The target is a DUF6922 domain-containing protein from Flavobacteriaceae, possibly one domain of a larger chain. The site considered here is a mostly helical surface, with charged and polar side chains beside hydrophobic ones and short loops at its edges.

Target sequence: MSKKKLHENHLNPTTFWDVDLNLLDSSKDRDFIIVRVLERGTDAEIQYIETAYSQQEIIASLESTKGVSKKTLNFYKTISL

The binder is a 124-residue nanobody, which starts as: QVQLVESGGGSVQAGGSLRLSCAASGSISSFRLKAWFRQAPGKGREGVAVIALGANYADAVKGRFTISQDNAKNTLYLQMNSLKPEDTAMYYCAAHKSHKVVDDIFSPEEYDYWGQGTQVTVSS

Residues are numbered sequentially along each chain, without an antibody numbering scheme. Every structure and every effect on binding described here is computed, not measured.

Problem. The starting nanobody is our working design, and it has no reliably predicted position on the target, so no contacts can be assigned. What happens with G54D/S98Q, in its CDR2 and CDR3?

Solution. The modelled interaction gets weaker. The mutant has no dependable placement either, and neither edit can be singled out.

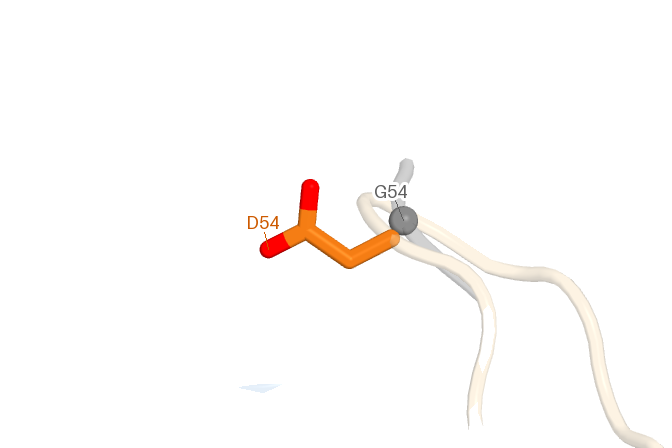
G54D, with the old binder laid onto the new pose and no target residue near enough to draw; close-ups show old side chains gray, new ones orange and target residues blue. Here and below, any dashes link polar atoms that lie close in one sampled model; only those that persist from model to model count as bonds in the text.

Problem. V102G removes a branched hydrophobic side chain, with no established contacts, from CDR3. What follows?

Solution. Predicted binding weakens. Glycine may loosen the loop, but with the placement still uncertain, that is a guess.

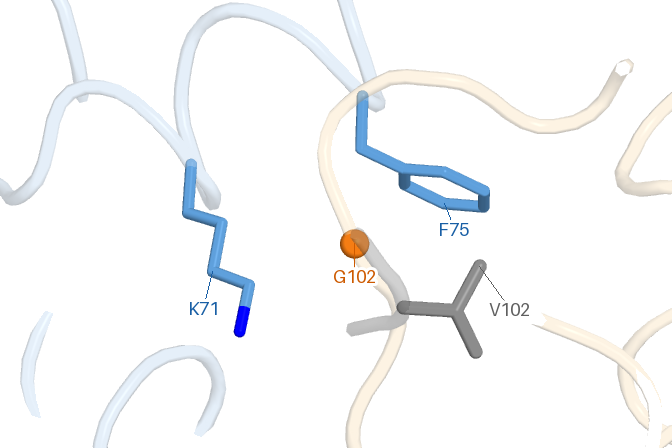
V102G, with target K71 and F75.

Problem. Binder G54 has neither a side chain nor a known partner. What does the large aromatic ring of G54Y do?

Solution. It weakens the modelled interaction. No trustworthy complex emerges to explain why.

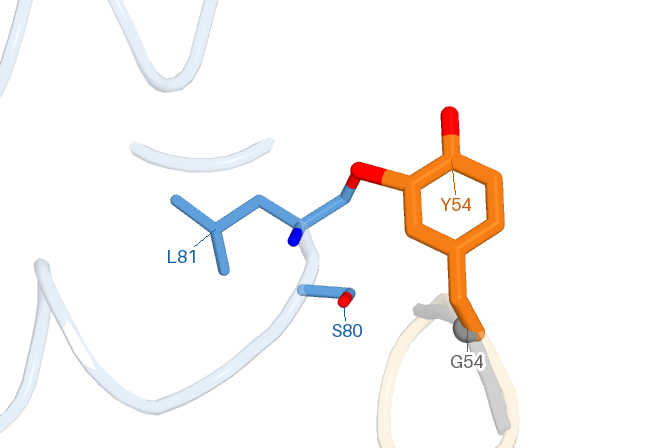
G54Y, with the old binder laid onto the new pose, near target S80 and L81.

Problem. D103N removes a negative charge from CDR3 while keeping the shape of a residue with no assigned contacts. Does it matter?

Solution. The computed interaction is essentially unchanged and the placement stays unresolved. We keep the starting sequence.

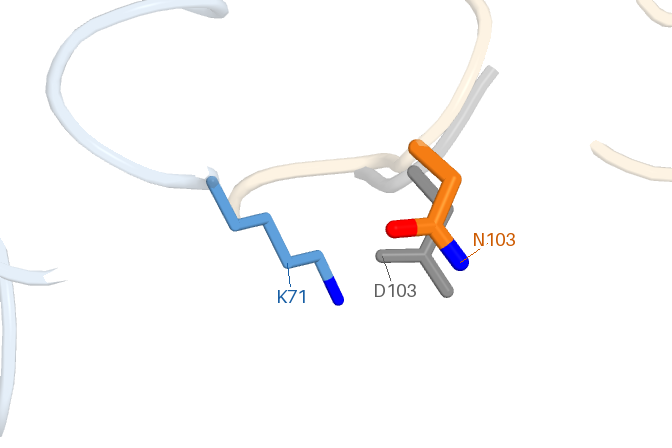
D103N, with target K71.

Problem. V101P exchanges a CDR3 valine, again without known partners, for a residue whose ring closes onto the backbone. What should we expect?

Solution. The modelled interaction gets far stronger, and a well-defined complex appears. P101 rests against target K71, T72 and F75. Proline probably holds the loop in a shape that fits while offering a compact nonpolar surface. This mutant becomes the working design.

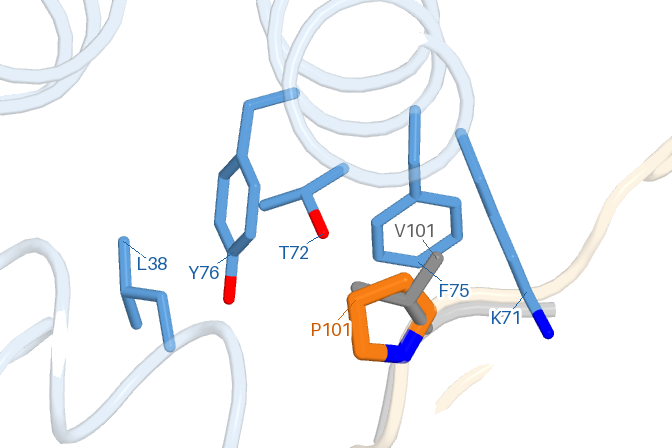
V101P, with target L38, K71, T72, F75 and Y76.

Problem. In this complex, binder S98 hydrogen-bonds to target D43. How does S98Y, with its hydroxyl on a long aromatic side chain, compare?

Solution. Predicted binding is much weaker, and the placement becomes unreliable. Tyrosine probably cannot put its hydroxyl where serine does, and its ring may crowd the site.

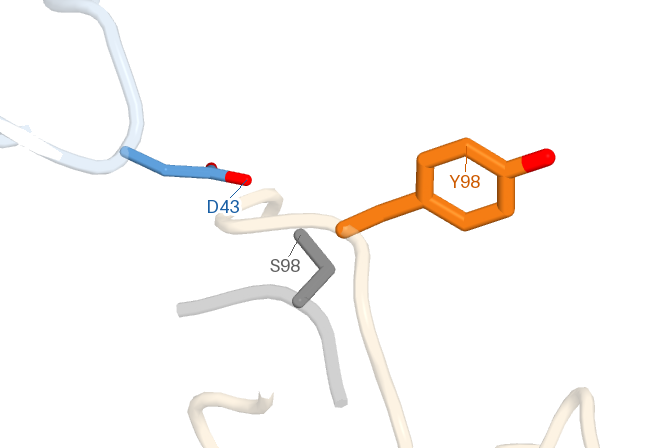
S98Y, with target D43.

Problem. Binder L53 lies against target Q55 and I79, and P101 against K71, T72 and F75. What comes of enlarging both with L53F/P101L?

Solution. The modelled interaction weakens sharply, leaving no credible complex. Losing proline's constraint is a plausible cause, though the added bulk at 53 could also contribute.

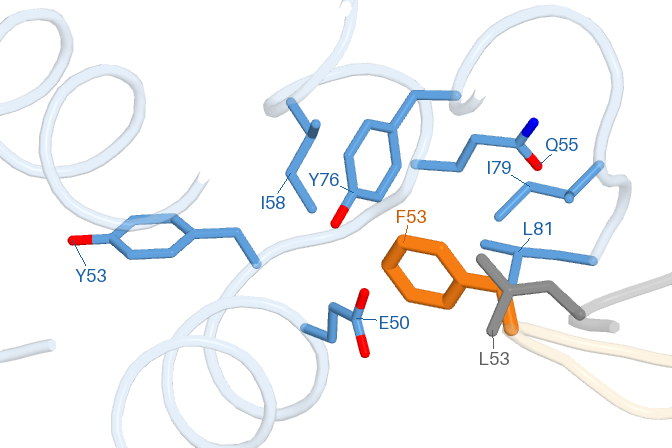
L53F, with nearby target residues including E50, Q55, Y76 and I79.

Problem. Consider L53M/K100G. Binder L53 touches target Q55 and I79, while K100 hydrogen-bonds to the backbone of target G41. What is the effect?

Solution. We get a far weaker computed interaction and no settled position. Glycine removes the lysine side chain and may relax the loop beside P101, while methionine is more flexible than leucine. Their effects cannot be separated.

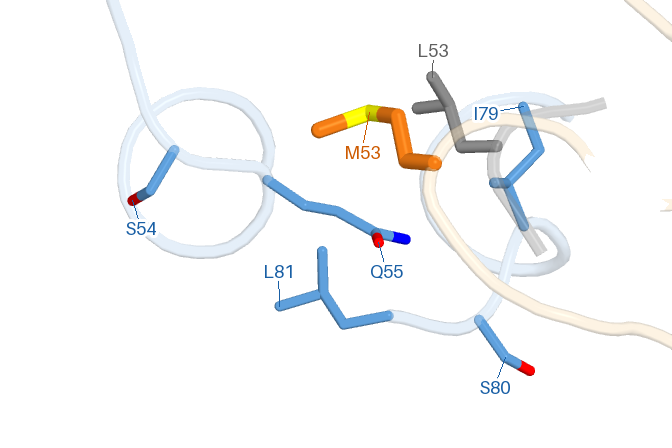
L53M, with target residues including Q55, I79 and L81.

Problem. Binder P101 meets target K71, T72 and F75, and binder D103 also leans on K71. How does P101A/D103I fare?

Solution. Modelled binding falls steeply, and the complex loses definition. The mutant gives up both the proline ring and a negative charge beside a lysine, and either loss could matter.

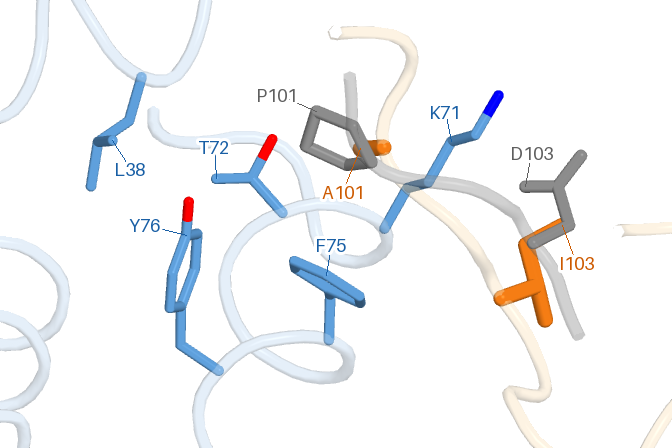
P101A/D103I, with target residues including K71, T72 and F75.

Problem. In CDR1, binder R32 forms a salt bridge with target E50. What does the shorter, neutral side chain of R32N do?

Solution. The predicted interaction gets weaker, although the nanobody keeps a defined position. N32 only grazes target F75. Asparagine apparently lacks the reach and charge to pair with E50.

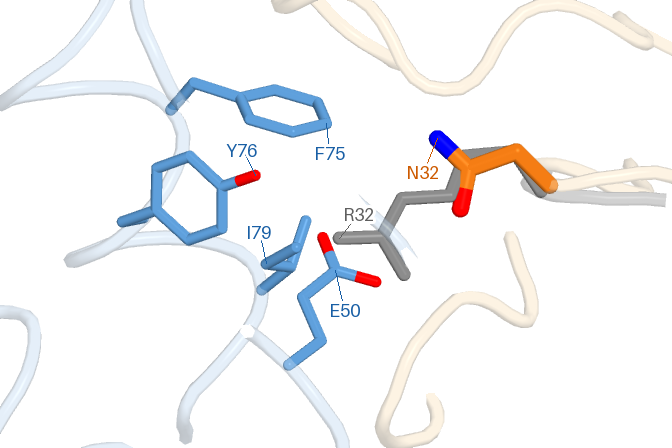
R32N, with target E50, F75, Y76 and I79.

Problem. Binder G54 makes a backbone-to-backbone hydrogen bond with target I79, and D103 touches target K71. What happens with G54N/D103E?

Solution. The modelled interaction gets stronger. N54 hydrogen-bonds to the backbone of target T78 and S80, and E103 stays against K71, though binder L53 loses its packing on I79 and binder H99 its packing on D43. The amide may suit the exposed backbone at this helix end, but the longer acid could share the credit. Both edits enter the working design.

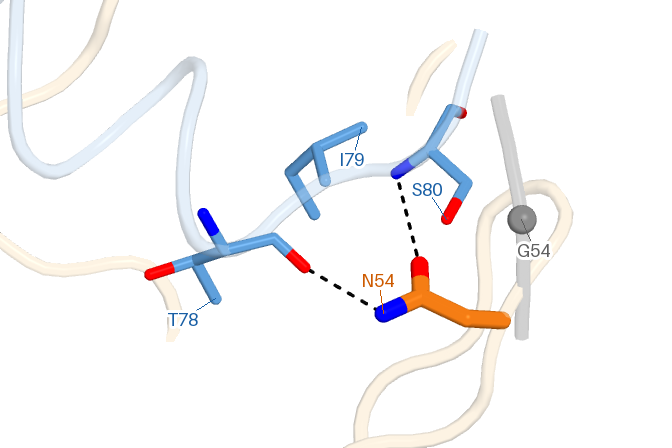
G54N, with target T78, I79 and S80.

Problem. Binder V102 sits against target F75. How does V102W, setting one aromatic side chain beside another, change things?

Solution. Computed binding becomes much weaker, with no reliable placement. Tryptophan is probably too large for this spot. Since glycine also fared worse in the starting sequence, a modest hydrophobic side chain seems to suit it.

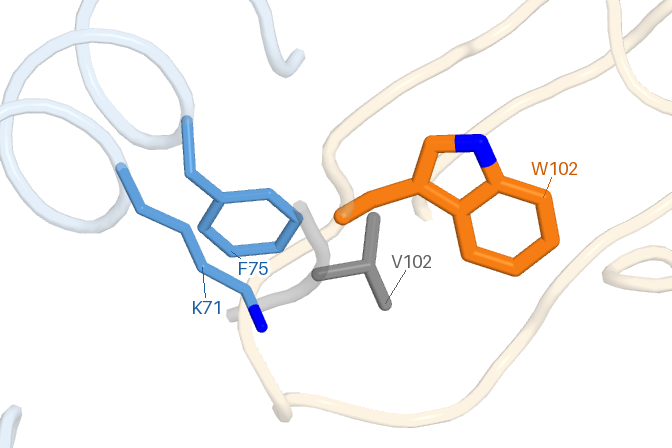
V102W, with target K71 and F75.

Problem. Binder H99 hydrogen-bonds through its backbone to target D43 and lies against I46 and Q47. What does the nonpolar ring of H99F bring?

Solution. A stronger modelled interaction. F99 keeps those contacts and also packs against D43. Elsewhere, binder L53 regains target I79, N54 makes a backbone-to-backbone hydrogen bond with I79, and K100 bonds to the backbone of G41. Phenylalanine likely covers the nonpolar surface around I46 better, helping both loops settle. H99F joins the working design.

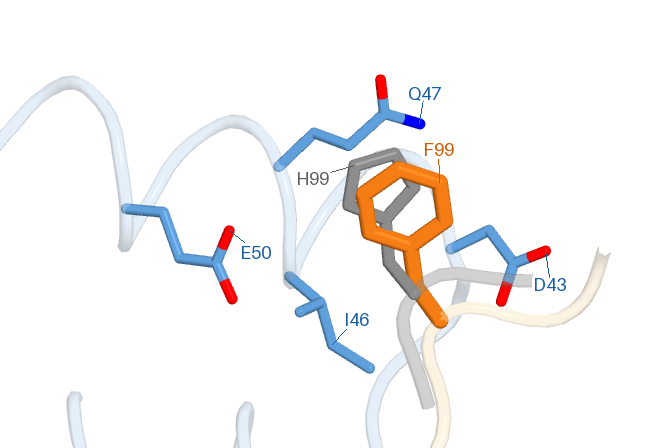
H99F, with target D43, I46, Q47 and E50.

Problem. Binder F99 now covers target D43, I46 and Q47, with its backbone bonded to D43. Two of those partners are polar, so what about F99N?

Solution. The predicted interaction is far weaker, and the placement turns uncertain. A small amide presumably cannot replace the ring's broad contact.

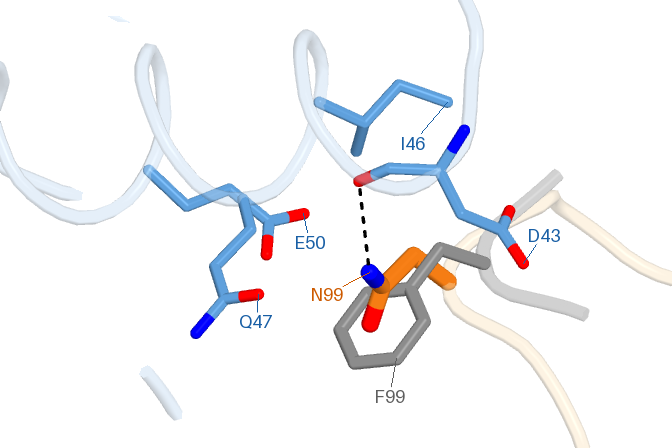
F99N, with target D43, I46, Q47 and E50.

Problem. F99Y adds a hydroxyl to that same ring, which lies over target D43, I46 and Q47. What is the result?

Solution. Modelled binding holds about level. Y99 keeps the same packing and backbone bond, and binder R32 gains a hydrogen bond to target Y76 without evident benefit. The ring seems to be what counts, and the working design keeps F99.

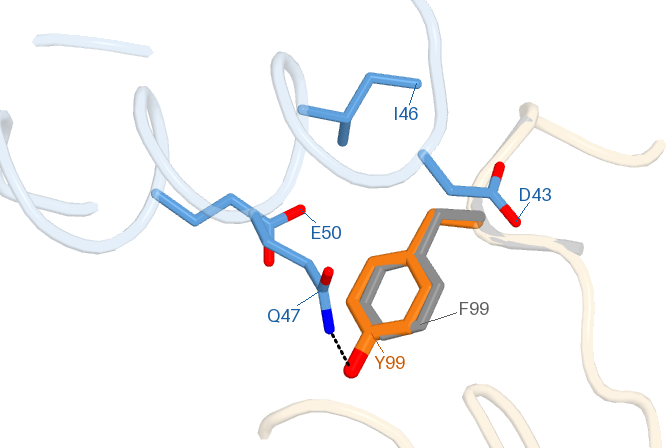
F99Y, with target D43, I46, Q47 and E50.

Problem. F99S puts a hydroxyl on a very short side chain, in place of the ring against target D43, I46 and Q47. How does this compare?

Solution. The modelled interaction weakens, but the complex stays defined. S99 keeps the backbone bond, touches D43 and I46, and hydrogen-bonds to Q47. In CDR2, L53 loses target I79, and N54 trades its backbone bond with I79 for packing. The new hydrogen bond apparently cannot make up for the ring. The contacts do not explain why serine is tolerated better than asparagine.

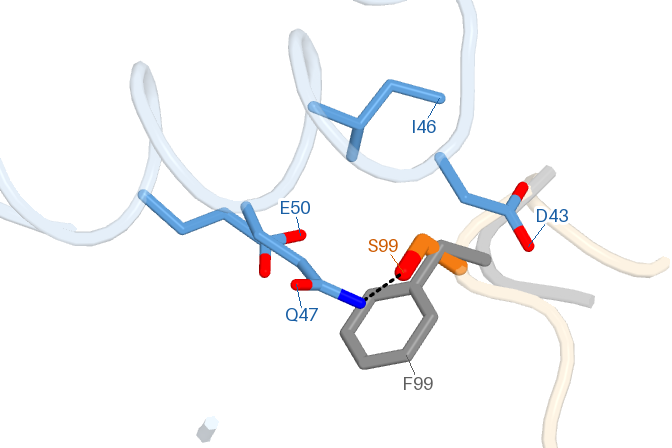
F99S, with target D43, I46, Q47 and E50.

Problem. Binder I105 nestles against target F75 and T78. What does I105F do there?

Solution. It makes the computed interaction far weaker, and no dependable complex remains. As with tryptophan at 102, a larger aromatic side chain probably overcrowds the space beside F75.

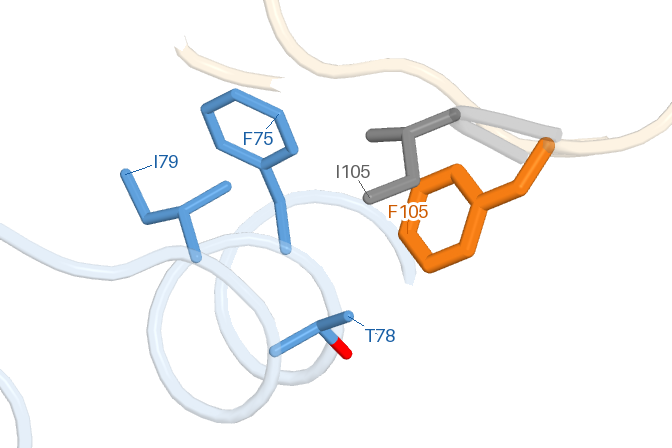
I105F, with target F75, T78 and I79.

The best design overall is the working design carrying G54N/H99F/V101P/D103E. Its modelled interaction is far stronger than that of the start, and its interface is predicted with confidence.

Final sequence: QVQLVESGGGSVQAGGSLRLSCAASGSISSFRLKAWFRQAPGKGREGVAVIALNANYADAVKGRFTISQDNAKNTLYLQMNSLKPEDTAMYYCAAHKSFKPVEDIFSPEEYDYWGQGTQVTVSS

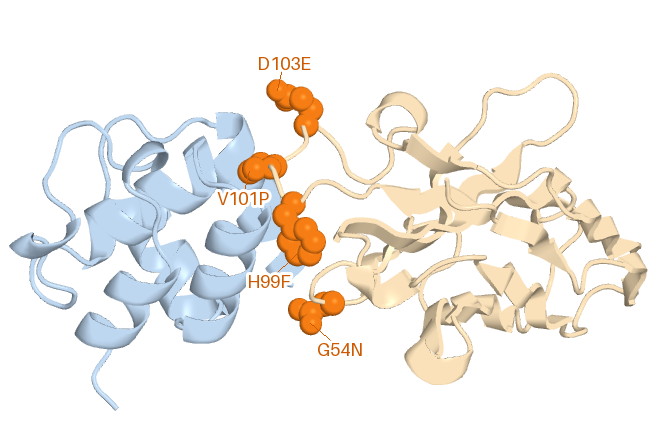
The whole final complex, with the target pale blue, the binder pale orange and side chains that differ from the start as orange spheres.

What, then, does this target want from a binder? The predictions favor compact nonpolar side chains around target F75: proline at binder position 101, which also touches T72 and probably shapes CDR3, valine at 102, and isoleucine at 105, which also meets T78. Over target D43, I46 and Q47, they favor phenylalanine or tyrosine at 99, with its backbone bonded to D43. Arginine at 32 supplies the reach and charge for target E50.

In CDR2, the favored design lays A52 and L53 against target I79, while N54 bonds to the backbone of I79, S80 and L81. In CDR3, K100 bonds to the backbone of target G41 and E103 sits against K71. The preferences for L53, N54, K100 and E103 are less certain, because they rest on paired edits.

The predictions argue against large aromatics at binder positions 98, 102 and 105, small polar residues at 99, giving up the salt bridge at 32, and probably any replacement of the proline at 101.